# Mutating a minibinder against Fretibacterium GrdX

The target was the GrdX protein from Fretibacterium, possibly a single domain of it.

Target sequence: MKNNTVLVSNNEELCQRVREGRFVKGSSLDVLLSVRNSVHLGSHLLTHPLCGNLRPYQQPFRSVLIREFPGELVDLDSLSMIENAVAVYKSCEGRLLFPEDLETHRRADYAFIDGELMRESLERYGLLSASAVLVPAPLHSLSKGGDSQ

Starting binder: MRDAVREFLRLARELVRNPEERERTLERMEDLVERYYEESGFRDLERLVQFYKAYAVLSAFEFDPDIPEEDAESLFEHAIELFGVDDEEALRR

The two are predicted to dock like this:
């Protein structure tokens, strides 16, 4: 049985590190709109599009796992979830962060966090081995408490 | 830092045990994580990731407010595991 699992994300580095990454340039809303298009074509959500449930303007990256099912009917549960997520992000559209507008170190921090938040799901659905390095920790963060281990 | 972890886990316990206040409790947890990020100056990203991971597990209550009690306790225990044994020890002191 073929597993058509895809990561849809505006986190370019994460997309380059996973087996099936689909990069979407833009804001988190641009990612959700791309996911919505896929759901209308029969894809199912594997992760909740509001995963983490942080406010839309608190993190510039949004990563969603989908499973593509060519020829299947629209999954109503996926459609309901993605339409709700799009509505949430549209309500905050003027405050959304664009990764390219962030300072390099802030963008790197958020990219690392996004990758670590997605790690378990990526492993579960076969896009990443458990030991793989996703997005490397930024150099300034290497002085964190972990360095005192 | 210990105060932030302790407060987060206290809110997580409140979230499980107080369904009528769930939305407000989640909002307070979001605020705590945001303040930790801003105040830590990115010094402890691994801890910040732990906050986000625990929150992601617990945010299931926002999407399914009718989670059975046994599942709610399992979500709480999973969130505690994400902080590790040393974090639980620090919390209980």
């Amino acid at each position: 049985m073929k597993n058509n699992t895809v990561l849809v994300s505006n986190n370019e580095e994460l997309c380059q590190r996973v087996r099936e990454g689909r990069f979407v340039k833009g804001s988190s809303l641009d990612v959700l709109l791309s996911v919505r298009n896929s759901v209308h074509l029969g894809s199912h959500l594997l992760t909740h599009p509001l995963c983490g449930n942080l406010r839309p303007y608190q993190q510039p990256f949004r990563s969603v796992l989908i499973r593509e099912f060519p020829g299947e009917l629209v999954d109503l549960d996926s459609l309901s979830m993605i339409e709700n997520a799009v509505a949430v992000y549209k309500s905050c559209e003027g405050r959304l962060l664009f990764p390219e507008d962030l300072e390099t170190h802030r963008r790197a921090d958020y990219a690392f966090i996004d990758g670590e938040l997605m790690r378990e799901s990526l492993e579960r659905y076969g896009l990443l081995s458990a030991s793989a390095v996703l997005v490397p920790a930024p150099l300034h963060s290497l002085s964190k408490g972990g360095d005192s281990q | 830092m210990r105060d932030a972890v302790r407060e987060f886990l206290r809110l997580a316990r409140e979230l499980v045990r107080n369904p009528e206040e769930r939305e407000r409790t989640l909002e307070r947890m979001e605020d705590l994580v945001e303040r930790y990020y801003e105040e830590s100056g990115f010094r402890d990203l691994e801890r910040l990731v732990q906050f986000y991971k625990a929150y992601a597990v617990l945010s299931a209550f926002e999407f399914d407010p009718d989670i059975p009690e046994e599942d709610a306790e399992s979500l709480f225990e999973h969130a505690i595991e994400l902080f590790g044994v040393d974090d639980e020890e620090a919390l209980r002191r």

All structures and binding effects here were computed rather than measured.

## Trial 1: E34T

The E34T form of the binder was predicted to grip the target about as tightly as the starting design, which remained the running best. In helix 2, E34 had formed a salt bridge with target R55 and both packed against and hydrogen-bonded to target Q58. Threonine kept only the hydrogen bond, suggesting that the salt bridge added little.

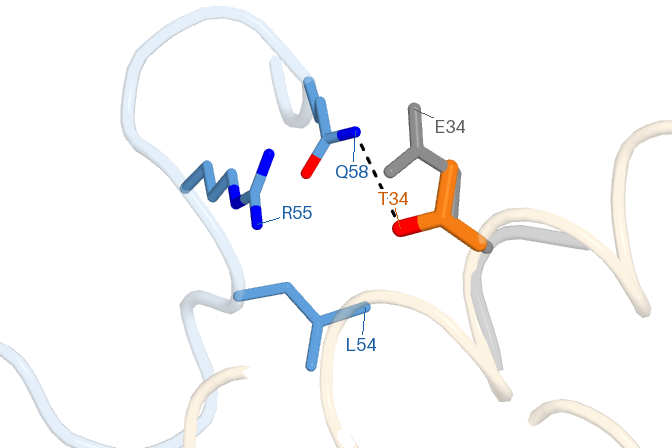
E34T beside target L54, R55 and Q58, with the old side chain gray, the new one orange and target residues blue. In every panel, a dashed line is a polar contact in that particular model; the text follows the consensus of the predictions, so the two can differ.

## Trial 2: E62D

When E62D was introduced into the running best, predicted binding improved, and the mutation was kept. E62, in helix 3, had no stable contact, and the shorter aspartate only grazed target H48 and C51. Elsewhere, binder Y37 gained a hydrogen bond to target D109, while binder F42 stopped packing there. These small changes did not clearly explain the gain.

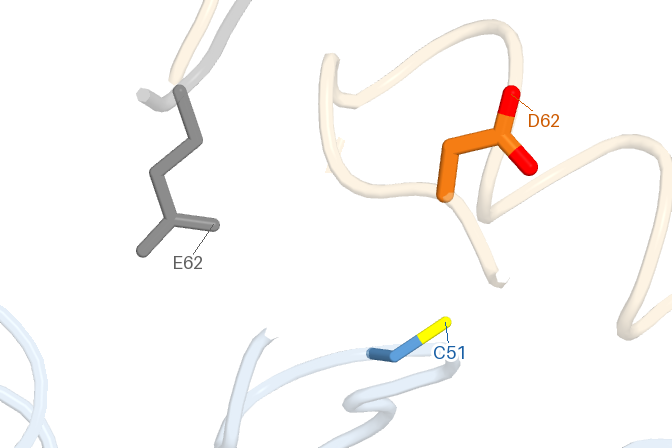
E62D near target C51, with the old binder laid onto the new pose.

## Trial 3: L45M

Predicted annotation for L45M: affinity-reducing, so it was dropped. L45, in helix 3, had nestled against target D109, F112, I113, P138 and S141. With methionine, no binding pose could be modelled confidently. Both residues are hydrophobic, so leucine's compact, branched shape probably mattered.

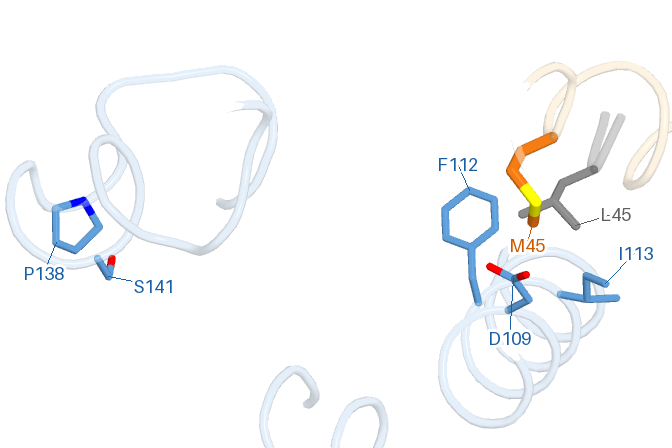
L45M beside target D109, F112, I113, P138 and S141.

## Trial 4: Y52F

The Y52F form was predicted to grip less tightly and was set aside. Either ring at this helix 3 position packed against target L54, I113 and L117. However, the pose shifted: binder E34 stopped packing on target Q58, and binder F42 returned to target D109. The hydroxyl may have helped seat the binder, though the ring's contacts did not show how.

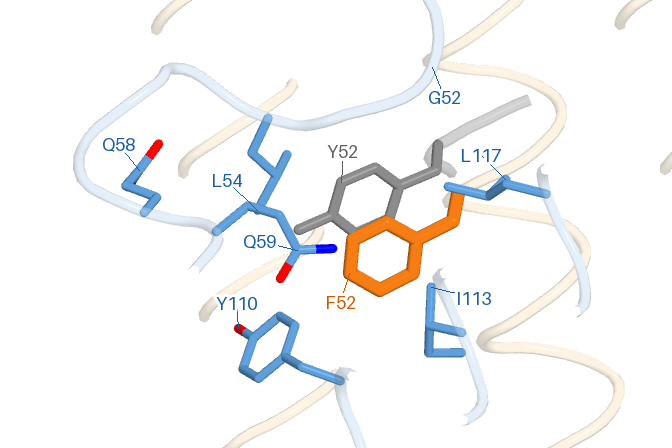
Y52F among target L54, Q58, Y110, I113 and L117.

## Trial 5: E46D+Y52G+P65L

When E46D+Y52G+P65L was introduced, predicted binding was greatly weakened, and the running best stood. E46, in helix 3, had no lasting contact, while the loop residue P65 had rested on target L46. The variant had no reliable pose. Glycine removed the ring covering target L54, I113 and L117 and also tends to destabilize helices, making it a plausible but unproven cause.

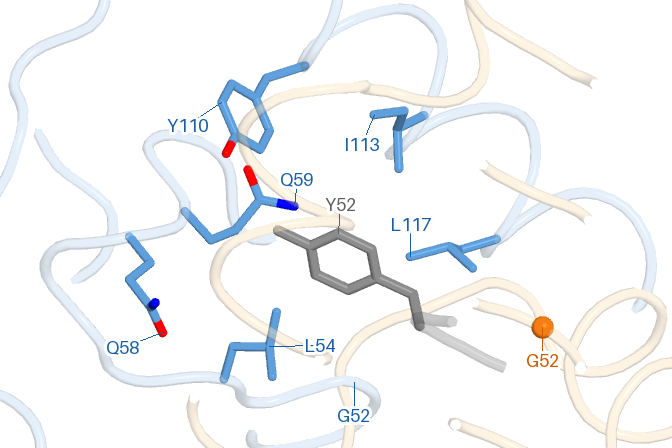
Y52G near target L54, I113 and L117, with the variant laid onto the earlier design's pose.

## Trial 6: E30A+E38F+F42E

Predicted annotation for E30A+E38F+F42E: strongly affinity-enhancing, and all three mutations were carried forward. In helix 2, A30 kept the packing on target L54 but gave up glutamate's packing and salt bridge with target R55. F38, in the same helix, replaced a salt bridge to target R106 with packing, which an aromatic ring can do well against arginine. In the loop, F42 had touched target H105, whereas E42 had no consistent partner.

The pose shifted. Binder D31 traded its salt bridge with target R55 for a hydrogen bond to target Q58, and binder V49 reached target F112. Salt bridges were thus lost as the prediction improved, although this trial could not apportion the credit.

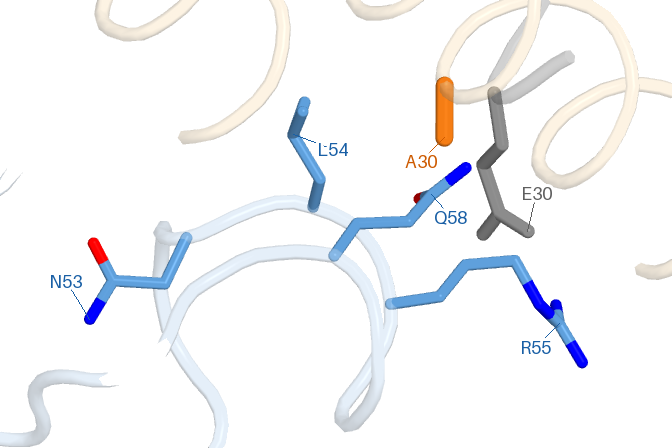
E30A beside target N53, L54, R55 and Q58.

## Trial 7: E34I

The E34I form was predicted to grip about as tightly as the running best and was not adopted. Isoleucine lost the hydrogen bond to target Q58 but packed on both Q58 and L54. Binder E42 gained a hydrogen bond to target H105 while approaching the like-charged D109. Considering E34T as well, position 34 appeared tolerant.

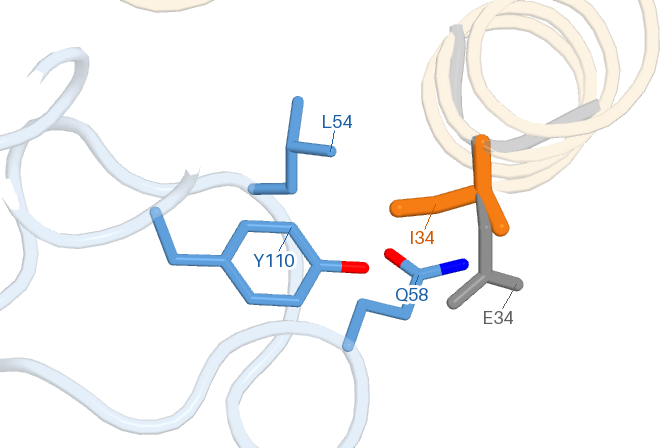
E34I beside target L54, Q58 and Y110.

## Trial 8: V49P

When V49P was introduced, predicted binding was sharply weakened, so valine stayed. V49 had packed against target F112, I113 and E116, while proline reached only E116. Binder D31, Y52 and F63 also lost contacts with target Q58, N53 and C51, respectively. Proline lacks a backbone NH and probably distorted helix 3.

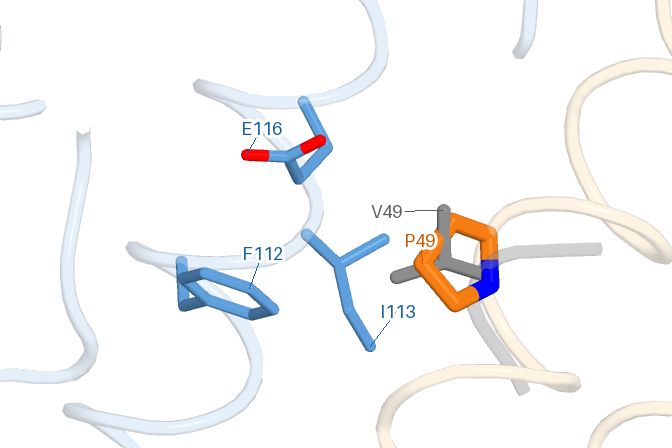
V49P beside target F112, I113 and E116.

## Trial 9: F38I+L45R+L48F

Predicted annotation for F38I+L45R+L48F: strongly affinity-reducing, and none was kept. I38 lost the packing on target R106. R45 still lay against target D109 and F112 but lost P138, and F48, also in helix 3, touched target I113 as leucine had. A new salt bridge between binder K53 and target E116 did not compensate. A charged side chain may have suited the largely hydrophobic site at 45 poorly, but its effect was not isolated.

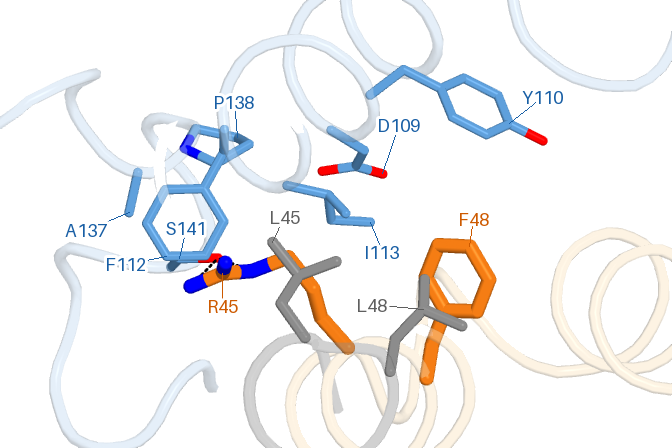
L45R and L48F near target D109, F112, I113 and P138.

## Trial 10: A30E

The A30E form was predicted to grip far less tightly, so alanine stayed. The restored glutamate kept the packing on target L54 and added packing, a salt bridge and a backbone hydrogen bond with target R55. Yet the pose shifted, separating binder D31 from target Q58 and binder Y52 from target N53.

This reversal showed that alanine mattered in the running best. Its small size probably let helix 2 settle in a way that outweighed attractive local contacts.

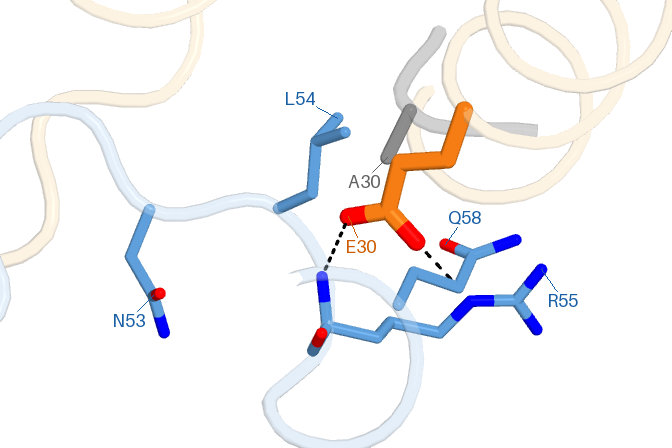
A30E beside target N53, L54, R55 and Q58.

## Trial 11: S59Q

When S59Q was introduced, predicted binding improved, giving a new running best. Serine, in helix 3, had only brushed target G52. Glutamine packed on target C51 and hydrogen-bonded to the backbone of target L50 and G52. Loops often leave backbone groups available, and the longer amide side chain apparently had the reach to use them.

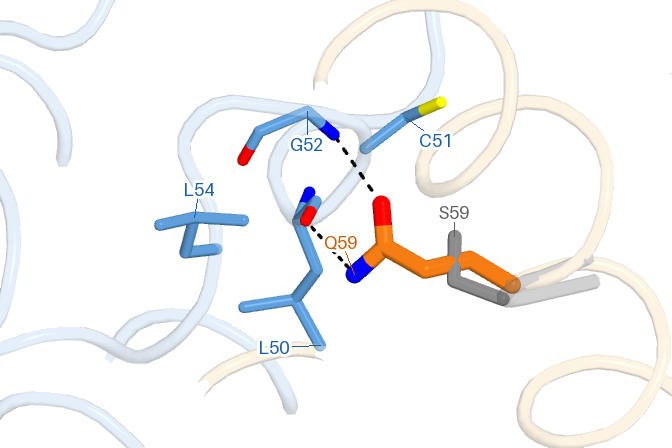
S59Q beside target L50, C51, G52 and L54.

## Trial 12: A30W+E34Q+E42H

Predicted annotation for A30W+E34Q+E42H: strongly affinity-reducing, so the set was discarded. W30 lay on target Q58 instead of L54 and R55, and Q34 hydrogen-bonded to target Y110 instead of Q58. E42 had packed on target H140, close to the like-charged D109, whereas H42 only skimmed R106 and D109. The pose shifted, pulling binder V33 off target L54 and binder Y37 off target Y110. Bulk at position 30 was a reasonable suspect, though not tested alone here.

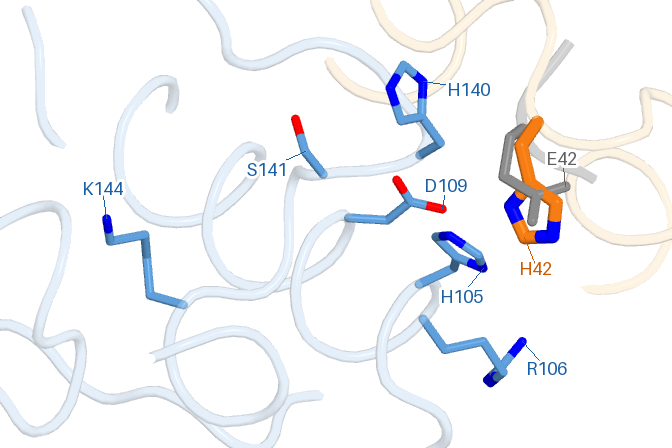
E42H near target H105, R106, D109 and H140.

## Trial 13: F38G+E42D+V49F

The F38G+E42D+V49F form was predicted to grip much less tightly and was dropped. No trustworthy pose emerged. Glycine removed the ring that had lain on target R106, aspartate shortened the side chain touching target H140, and phenylalanine may have crowded target F112, I113 and E116. Any of these could have contributed.

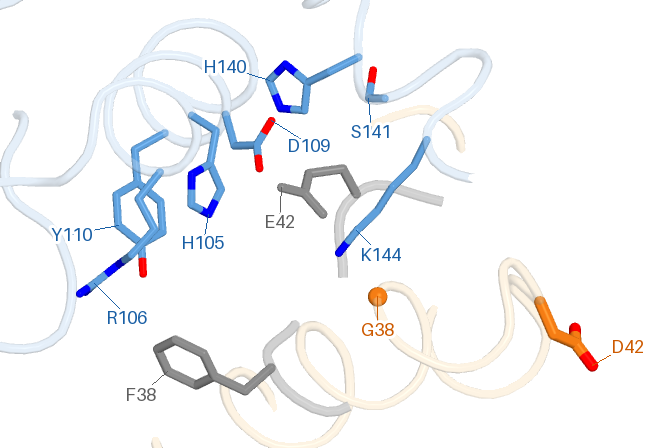
E42D and F38G near target R106, D109 and H140, with the variant laid onto the earlier design's pose.

## Trial 14: Y52F

When Y52F was introduced into the updated running best, predicted binding was again weakened, so tyrosine stayed. Phenylalanine kept target L54, I113 and L117 and gained Y110, but lost the polar target residues N53 and Q59. Tyrosine's hydroxyl may have suited the polar rim of this hydrophobic patch.

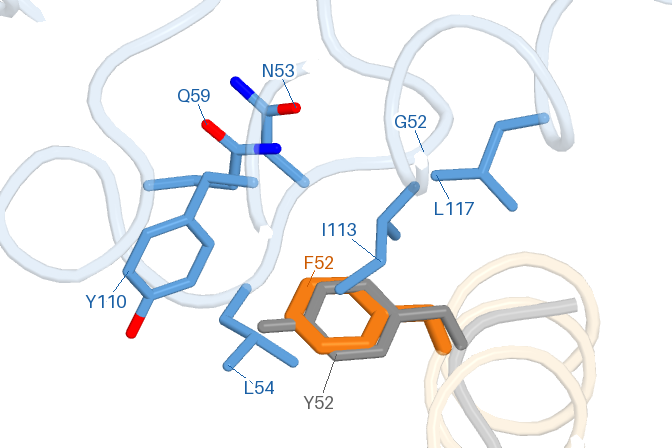
Y52F among target N53, L54, Q59, Y110, I113 and L117.

## Trial 15: A30V+Y55T+A56D

Predicted annotation for A30V+Y55T+A56D: strongly affinity-reducing, leaving the running best unchanged. V30 added target Y57 and Q58 to alanine's contacts. In helix 3, T55 kept tyrosine's contact with target L54 and hydrogen-bonded to the backbone of N53. D56 packed on target C51 and bonded to the backbone of G52, both of which alanine had only grazed.

However, the pose shifted, and binder D31 and E34 lost their hydrogen bonds to target Q58. The new contacts seemed to come at the expense of overall fit, with no single mutation clearly responsible.

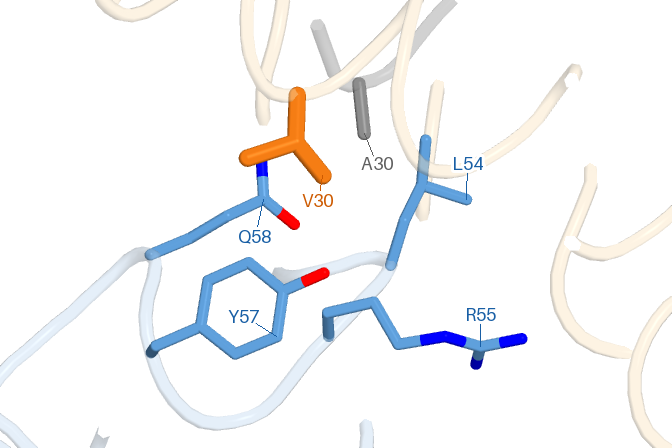
A30V beside target L54, R55, Y57 and Q58.

## Trial 16: D62E

The D62E form was predicted to grip about as tightly, and aspartate was retained. Neither side chain had a persistent target contact. The earlier benefit of E62D may therefore have been indirect or specific to that design.

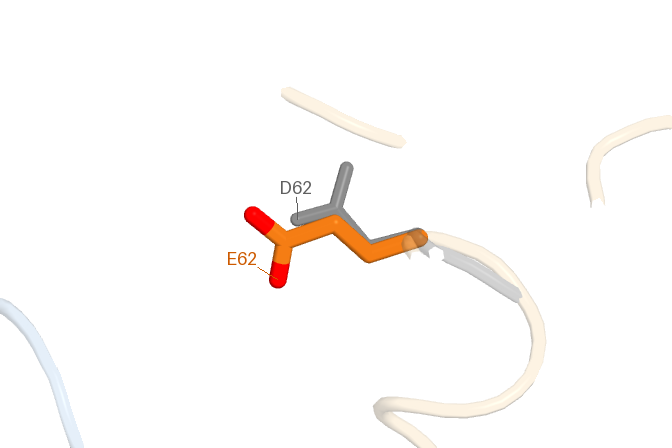
D62E, with no target residue close enough to be drawn.

## Trial 17: Y37L

When Y37L was introduced, predicted binding was severely weakened, and the mutation was dropped. Y37, in helix 2, had packed against target R106, D109 and Y110 and hydrogen-bonded to D109. With leucine, no convincing pose was found. The broad ring, the hydroxyl or both were probably needed.

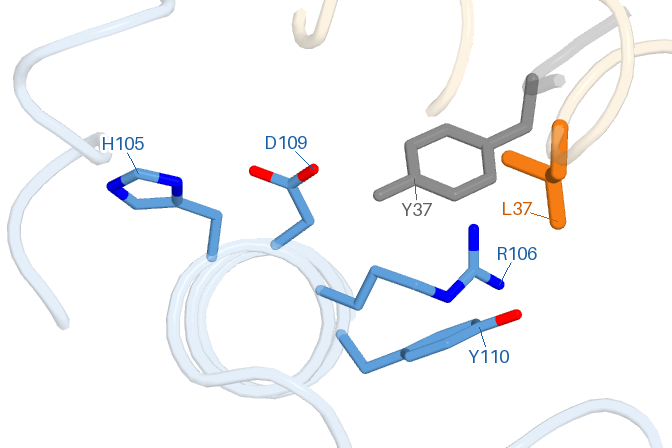
Y37L beside target H105, R106, D109 and Y110.

## Trial 18: A30R

Predicted annotation for A30R: strongly affinity-reducing, so alanine remained. Arginine still touched target L54 but placed a positive charge beside target R55. The pose shifted, and binder D31, Y37 and Y52 lost contacts with target Q58, R106 and N53, respectively. Repulsion may have contributed, but the oppositely charged glutamate also fared badly, making size the likelier shared cause.

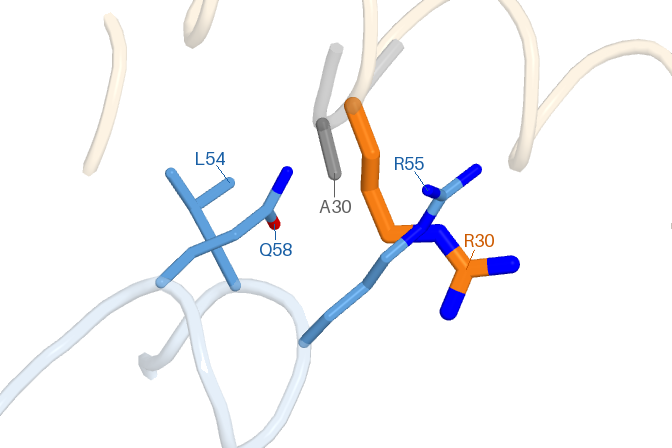
A30R beside target L54, R55 and Q58.

## The overall best design

The best design, from trial 11, carried E30A+E38F+F42E+S59Q+E62D. It had a confidently modelled interface and was predicted to bind far better than the starting design.

Final binder: MRDAVREFLRLARELVRNPEERERTLERMADLVERYYFESGERDLERLVQFYKAYAVLQAFDFDPDIPEEDAESLFEHAIELFGVDDEEALRR

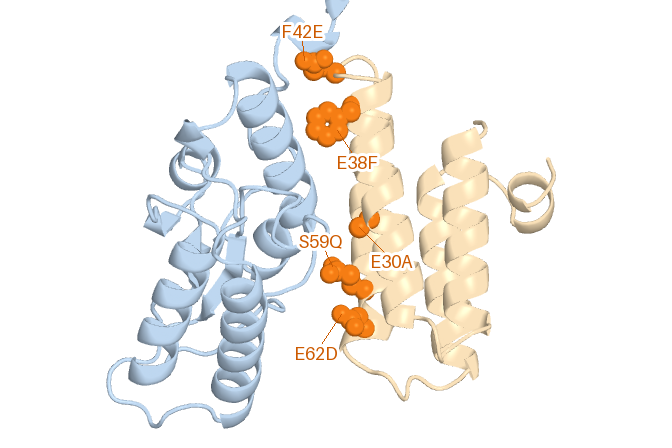
The whole final complex, with the target pale blue, the binder pale orange and the side chains that differ from the start as orange spheres.

## What this target wants from a binder

The predictions favored a hydrophobic face on helix 3, with binder L45, L48, V49 and Y52 covering the area around target F112, I113, L117 and P138. Leucine was preferred to methionine at 45, and tyrosine to phenylalanine at 52. On helix 2, they favored tyrosine at 37 against target R106, D109 and Y110. Along the target loop from L50 to R55, they favored a small alanine at binder position 30 and a glutamine at 59 that could reach the backbone.

Binder positions 34 and 62 looked fairly tolerant, while F38 and E42 were supported only as part of a combination. The predictions argued against proline at 49, long side chains of either charge at 30, and adding salt bridges or hydrogen bonds at the cost of the overall pose.